A phenylalanine on a helix near the N-terminus is the landmark of this site on acyl-homoserine-lactone synthase from Sphingomonadaceae. Beside it runs a long loop rich in aspartate, and the binder, a nanobody, reaches across both. All structures and binding outcomes here are computer predictions, not measurements.

Target sequence: MIHVIDTHMASANRPLLQSMFADRKRLFVDLFGWDVPVVDGRYEIDQFDNSHTVYLIVADDDGGHAASIRLFPSTQPHMLGTLFPHLCPLGVPVDDGTWESSRLCLPQRHGAERRRLLRNMLFTAMVDVAIERGIERYTGVIPDPFRKEVLAMGWQAEALGPAVRIPGGPIGAFLIHVGADTPERLRWTGVYPQAADQVSA

Starting nanobody: ELQLVESGGGLVQAGGSLTVSCAASGFTFSNFAMGWSRQAPGKERELVAAITGGGFGLYADTVKGRFTISRDNAKNTLYLQMNSLKPEDTAMYYCAKVEVYGGRAIEYWGQGTQVTVSG

Predicted structure:
């Protein structure tokens, strides 16, 4: 089951959010070695976990976090605009229809096939949320090999600039345009489910 | 300029309650996660509670169920309600602004407020 969690829903979803922050720590700190804030050696958070944040979370059968991604409005101080503006030589995209994605969390415990399915579920949910809420574009900063995959998934997408090397490898920014045709474009690559495959467990 | 000013510490008996607070200025308070770190003599500072800009609290196991972190974004104030206090909670308590900058976790601390729990 996938959850769309705005700030006002946080209390009702405490175990799910708490397990998400724990999985973020395991992935981004323990495995990837990122220098990001950690509570009690267990939970990873940063300044973009605030009242403007929307979480897309796949829950497993016991109601815990299976996978997630974080969405954030470009009109507030955000990662691309405050930490990585140099990745966008032609300017950082900012408007009411542009949101940033970050913290794609696909825990290693799932294995590669399951992580691919969870990623596709999250990308499907991003498209559905964008259509429902009038979001026209998503930006993000990701490792360049993954950026090349994202740009090749069939949606209308572009690099916002050249990759830049940091500790841990090259990163780059992307822009994805979302419209009514985006589900069909992603079905061609197998990211967005066929109508027969949309039944949840 | 960034300022974090803690207050409300004091001496309290085991089993008692105390609220500490932090007045913040020099930044857009609601845009940042905030936390409470504590340091007992001879021990390392530990971040025992944090709260997102949207008000979602996270707790160390040693304080979970006894401490409640909260914030009032209109007053730029962070709170820690401490109940069922134990002698091992004795420490200097620091208000922390936490963020990532330049690919690094950065913590800004105030001067702290002392909490002493007697048996």
């Amino acid at each position: 089951m996938i959850h769309v969690i705005d700030t006002h829903m946080a209390s009702a979803n405490r175990p799910l959010l708490q397990s998400m922050f724990a999985d973020r720590k395991r992935l981004f700190v323990d495995l990837f070695g990122w220098d990001v804030p950690v509570v009690d050696g267990r939970y990873e958070i940063d300044q973009f976990d605030n009242s403007h944040t929307v979480y897309l979370i796949v829950a497993d059968d016991d109601g815990g976090h299976a996978a997630s991604i974080r969405l954030f409005p470009s009109t507030q101080p955000h990662m691309l605009g405050t930490l990585f503006p140099h990745l966008c030589p032609l300017g950082v995209p900012v408007d009411d229809g542009t949101w940033e994605s970050s913290r794609l969390c696909l825990p290693q415990r799932h294995g590669a096939e399951r992580r691919r399915l969870l990623r596709n579920m999250l990308f499907t949910a991003m498209v559905d949320v964008a259509i429902e809420r009038g979001i026209e574009r998503y930006t993000g900063v990701i490792p360049d090999p993954f950026r090349k995959e994202v740009l090749a998934m069939g949606w209308q997408a572009e690099a916002l600039g050249p990759a830049v090397r940091i500790p841990g490898g090259p990163i780059g920014a992307f822009l994805i345009h979302v419209g009514a045709d985006t589900p069909e474009r992603l079905r061609w690559t197998g990211v967005y489910p066929q109508a027969a495959d949309q039944v949840s467990a | 300029e960034l300022q974090l000013v803690e207050s409300g510490g004091g001496l309290v008996q085991a089993g008692g309650s105390l609220t500490v607070s932090c007045a913040a200025s020099g930044f857009t308070f609601s845009n940042f996660a905030m936390g409470w770190s504590r340091q007992a003599p001879g021990k390392e500072r530990e971040l025992v509670a944090a709260i997102t800009g949207g008000g979602f609290g996270l707790y160390a196991d040693t304080v979970k169920g006894r401490f409640t972190i909260s914030r009032d974004n209109a007053k730029n104030t962070l709170y820690l309600q401490m109940n069922s206090l134990k002698p091992e909670d004795t420490a200097m308590y620091y208000c922390a602004k936490v963020e990532v900058y330049g690919g690094r976790a950065i913590e800004y601390w105030g001067q702290g407020t002392q909490v002493t729990v007697s048996g």

Numbering is sequential along each chain and follows no antibody scheme. Every replacement is in the binder, and target residues are marked as such.

Q: What does Tyr101→Ser + Gly103→Met in CDR3 do to the starting design?

A: It is predicted to stabilize the complex, and this candidate becomes the current lead. Gly103 only grazes target Asp35, whereas methionine lays a flexible nonpolar chain against target Phe84 and Ile166. Position 101 brushes target Leu83 either way. Elsewhere, Val100 gains packing with target Leu83 and Phe56 loses it with target Ala10. Added hydrophobic contact may explain the gain, but neither replacement is tested alone.

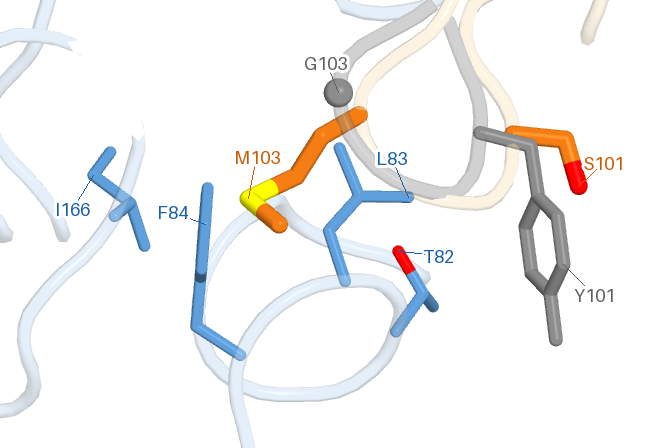
Tyr101→Ser + Gly103→Met near target Leu83, Phe84 and Ile166, with old side chains gray, new ones orange and target residues blue. Dashes in these pictures mark polar contacts in a single prediction; some don't hold up in repeat predictions, and the text doesn't count them.

Q: How does Thr52→Phe + Leu58→Ala + Met103→Ile, spanning CDR2 and CDR3, compare?

A: Predicted binding is much weaker, and no reliable pose emerges. In the current lead, Thr52 rests against target Asp49, Leu58 against target Phe21 and Tyr43, and Met103 against target Phe84 and Ile166. A ring at 52 could crowd the loop, alanine would cover less aromatic surface, and isoleucine lacks methionine's reach. Their effects cannot be separated.

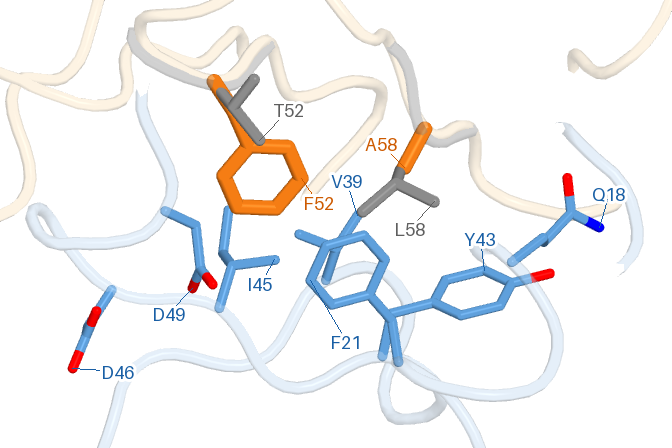
Thr52→Phe + Leu58→Ala laid onto the earlier pose, near target Phe21, Tyr43 and Asp49.

Q: What about Gly54→Gln + Phe56→Trp in CDR2?

A: The predicted effect is strongly negative, leaving the nanobody's placement uncertain. Gly54 lightly touches target Thr7, Asp49, Asn50 and Ser51, while Phe56 nestles against target Arg14, Leu17 and Phe21 on the helix. Both replacements add bulk where there may be little room.

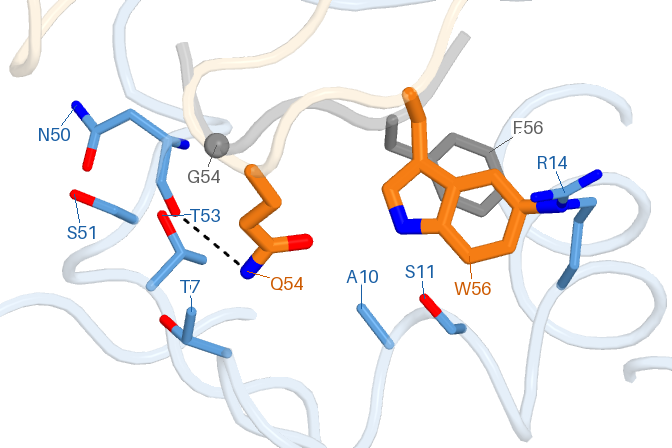
Gly54→Gln + Phe56→Trp with target Thr7, Ala10, Arg14, Asn50 and Ser51.

Q: What follows from Phe56→Lys alone?

A: It is predicted to destabilize the complex greatly, with no dependable pose. Lysine offers a flexible, charged chain where a flat ring meets target Leu17 and Phe21. It probably gives up that packing while bringing positive charge toward target Arg14.

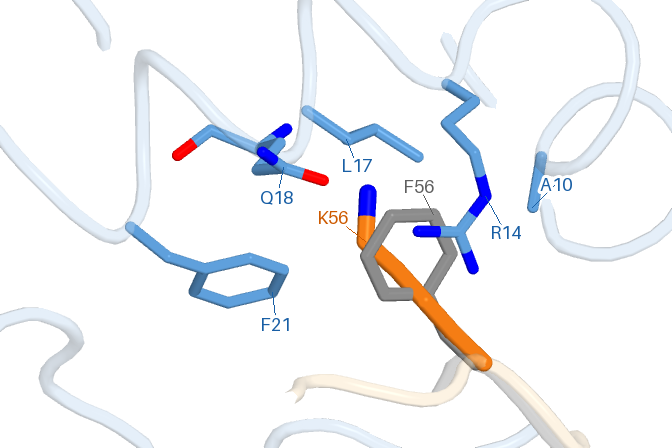
Phe56→Lys laid onto the earlier pose, beside target Arg14, Leu17 and Phe21.

Q: How does Thr52→Arg in CDR2 fare?

A: Predicted binding is far weaker, and the candidate cannot be placed with confidence. Because threonine sits against target Asp49, arginine might seem a natural salt-bridge partner. A salt bridge needs the right distance, however, and this long side chain may not fit the space a short one occupies.

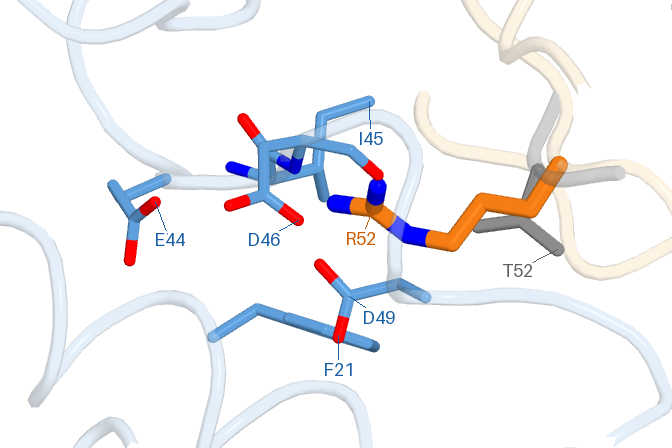
Thr52→Arg laid onto the earlier pose, near target Ile45, Asp46 and Asp49.

Q: What happens with Glu99→Trp + Val100→Tyr + Arg104→His in CDR3?

A: Predicted binding is much stronger, and all three replacements pass into the current lead. Glu99 only skims target Pro37 and Gln47, but tryptophan's broad ring packs against the latter. Tyr100 retains valine's contacts with target Val36 and Leu83 and the backbone hydrogen bond to target Gln47, though it lets go of target Pro37. His104 hydrogen-bonds to target Asp35, which arginine hardly reaches. Met103 meanwhile loses its packing with target Phe84.

The new packing, the hydrogen bond and the removal of a negative charge near an acidic loop could all contribute, so the credit belongs to the set.

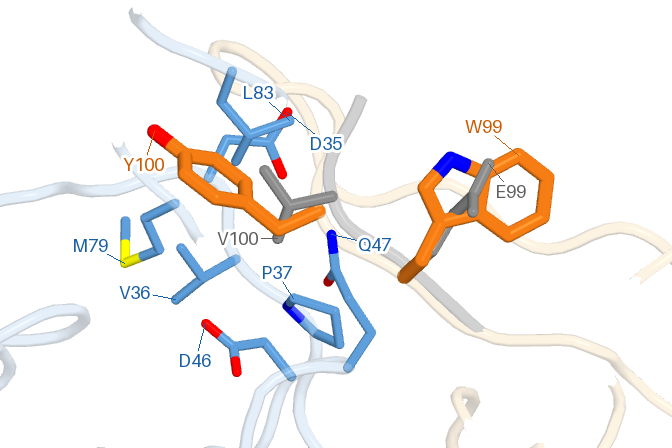
Glu99→Trp + Val100→Tyr with target Val36, Pro37, Gln47 and Leu83.

Q: And Tyr100→Arg in the same loop?

A: The predicted effect is sharply negative. Arginine preserves the packing with target Val36 and Leu83 and the backbone bond to target Gln47, and Met103 even regains target Phe84. But the new positive charge lies close to target Arg103, and repulsion is the likely cost.

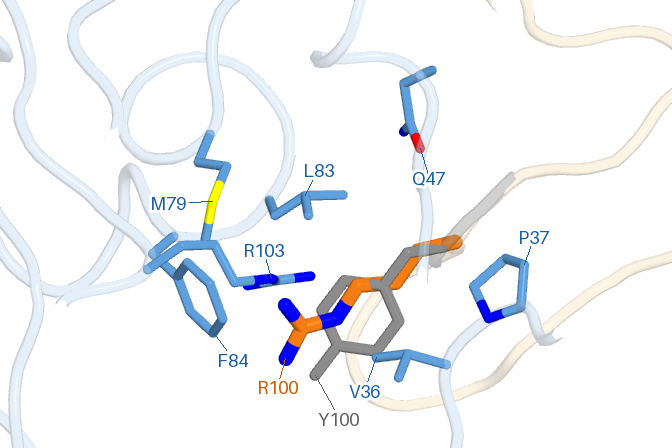
Tyr100→Arg among target Val36, Gln47, Leu83 and Arg103.

Q: What comes of Thr52→Tyr in CDR2 + Ser101→Trp in CDR3?

A: The pair is predicted to destabilize the complex severely, and the nanobody adopts a different pose. Position 52 leaves target Asp49 to lie against target Leu90, Glu158, Leu160 and Leu175, hydrogen-bonding to the backbone of target Gly91. Position 101 trades a light touch on target Leu83 for a backbone bond with target Pro89. The move suggests that the original arrangement cannot hold one or both large rings.

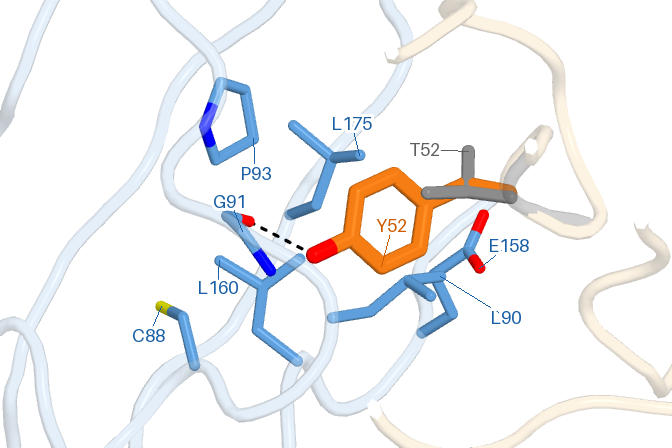
Thr52→Tyr with the old binder laid onto the new pose, near target Leu90, Gly91, Glu158 and Leu160.

Q: Where does Gly57→Asp + Met103→Asn + Ala105→Tyr lead?

A: To far weaker predicted binding, without a trustworthy pose. In CDR2, the backbone of Gly57 bonds to target Arg14. In CDR3, Met103 by now only brushes target Asp35, while Ala105 tucks against target Asp35, Val36 and Pro37, bonding through its backbone to that aspartate. Tyrosine could pry this close pairing apart, and losing glycine could strain CDR2, but neither cause is isolated.

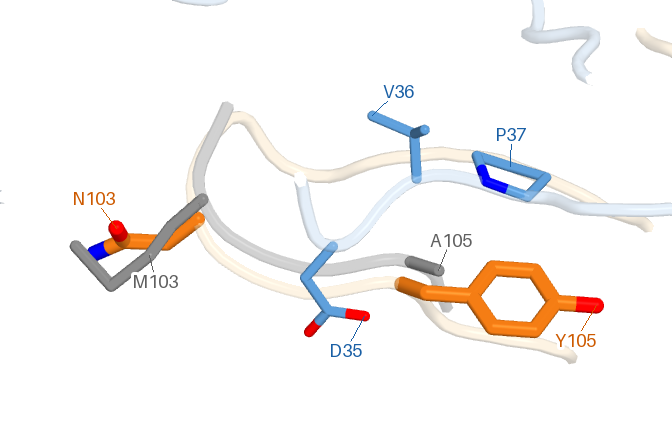
Met103→Asn + Ala105→Tyr beside target Asp35, Val36 and Pro37.

Q: What is the effect of Gly102→Met in CDR3?

A: The predicted effect is heavily negative, and no pose is well supported. Glycine makes only glancing contact with target Leu83 and Phe84, a nonpolar patch that might seem to suit methionine. Those contacts do not explain the result, although the loop may need glycine's freedom to turn.

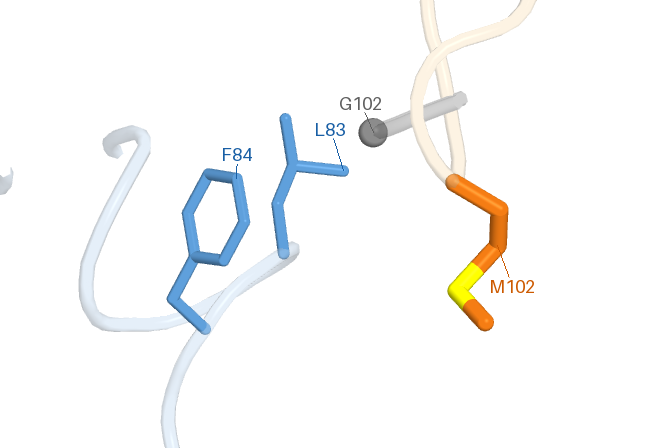
Gly102→Met with target Leu83 and Phe84.

Q: How does Phe56→Tyr in CDR2 turn out?

A: Predicted binding is much weaker, with no convincing placement. In the current lead, Phe56 is surrounded by target Ala10, Arg14, Leu17, Gln18 and Phe21. Tyrosine adds only a hydroxyl, but this niche may have neither the space nor a hydrogen-bond partner for it.

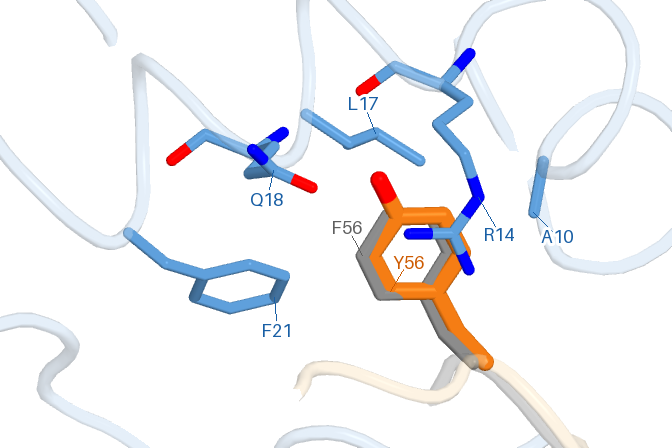
Phe56→Tyr laid onto the earlier pose, among target Ala10, Arg14, Leu17, Gln18 and Phe21.

Q: What if the candidate carries Phe56→Tyr + Trp99→Gln + His104→Asn?

A: The combination is predicted to destabilize the complex markedly, and the pose changes. Tyr56 leaves the helix for target Pro93, Asp95, Arg137 and Leu175, hydrogen-bonding to target Asp95 and the backbone of target Val94. In CDR3, position 99 loses target Gln47 and finds no steady partner, while position 104 exchanges its bond to target Asp35 for faint contact with target Pro162. Since Phe56→Tyr is already costly alone, this says little about the other replacements.

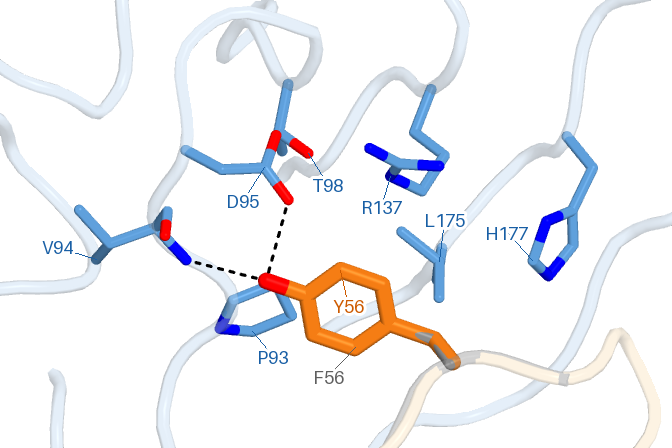
Phe56→Tyr with the old binder laid onto the new pose, near target Pro93, Val94, Asp95 and Arg137.

Q: What does Tyr100→His in CDR3 bring?

A: The predicted effect is positive, making this the current lead. Histidine keeps the packing with target Val36 and the backbone bond to target Gln47. It gives up target Leu83 but settles against target Pro37 and Asp46, hydrogen-bonding to the latter. Met103 also gains packing with target Pro167. A compact, often neutral polar ring plausibly serves the aspartate without repelling target Arg103, as arginine appears to do.

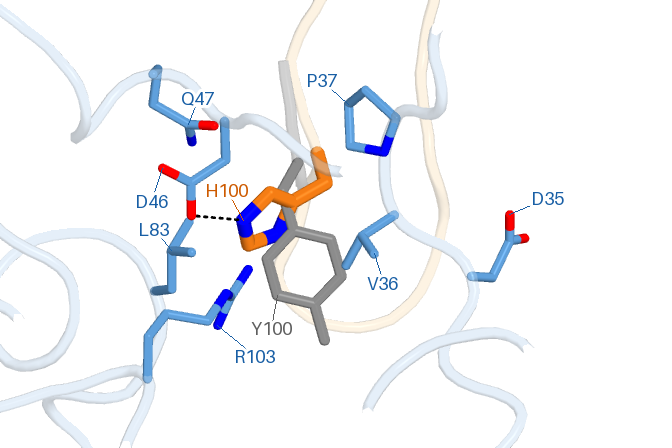
Tyr100→His with target Val36, Pro37, Asp46, Gln47 and Arg103.

Q: How about Asn31→Phe in CDR1 + Ser101→Leu + His104→Arg in CDR3?

A: Predicted binding is far weaker, and the pose is unresolved. Asn31 only skirts target Gln47, Asn50 and Pro77, as Ser101 does target Leu83, so larger nonpolar side chains may find little to bury against. Restoring Arg104 probably forfeits histidine's bond to target Asp35. Any of these could be responsible.

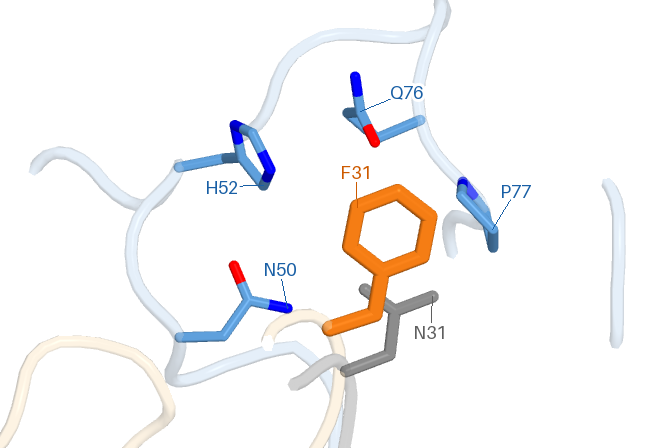
Asn31→Phe near target Asn50, His52, Gln76 and Pro77.

Q: What results from Ser30→Arg in CDR1?

A: It is predicted to destabilize the complex substantially. Serine and arginine both make only marginal contact with target Asn50, so the contacts offer no explanation.

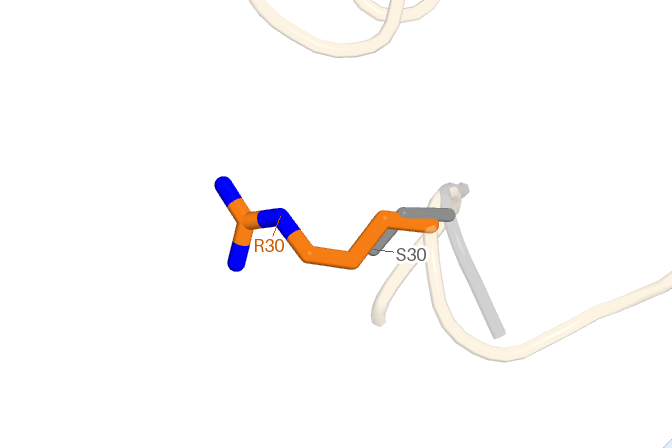
Ser30→Arg, with no target residue close enough to be drawn.

The best design overall carries Glu99→Trp + Val100→His + Tyr101→Ser + Gly103→Met + Arg104→His, all in CDR3. Its modelled interface is confident, and its predicted binding is much stronger than that of the start.

Final sequence: ELQLVESGGGLVQAGGSLTVSCAASGFTFSNFAMGWSRQAPGKERELVAAITGGGFGLYADTVKGRFTISRDNAKNTLYLQMNSLKPEDTAMYYCAKVWHSGMHAIEYWGQGTQVTVSG

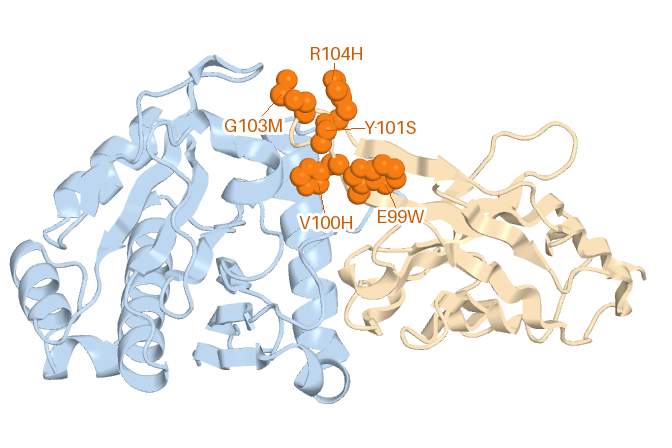
The whole final complex, with the target pale blue, the binder pale orange and side chains that differ from the start as orange spheres.

Against this target, the predictions favor phenylalanine at binder position 56, facing the helix around target Phe21. Nearby they favor a small Thr52 against target Ile45 and Asp49, with Gly53 and Gly57 supplying backbone hydrogen bonds and Leu58 covering target Tyr43. The unvaried framework adds Leu47 and Ala50 against target Val39, and a salt bridge from Asp61 to target Arg42.

Along the acidic loop, they favor a compact polar ring, His100, bonding to target Asp46. It is accompanied by a broad Trp99 on target Gln47, a hydrogen-bonding His104 at target Asp35 and a small Ala105 close to the target backbone. Met103 changes partners too often to be called an anchor.

The predictions argue against bulk at 52, a charge or hydroxyl at 56, methionine at 102 and arginine at 30 or 100. Acidic as the loop is, fit and well-placed hydrogen bonds appear to serve a binder better than added positive charge.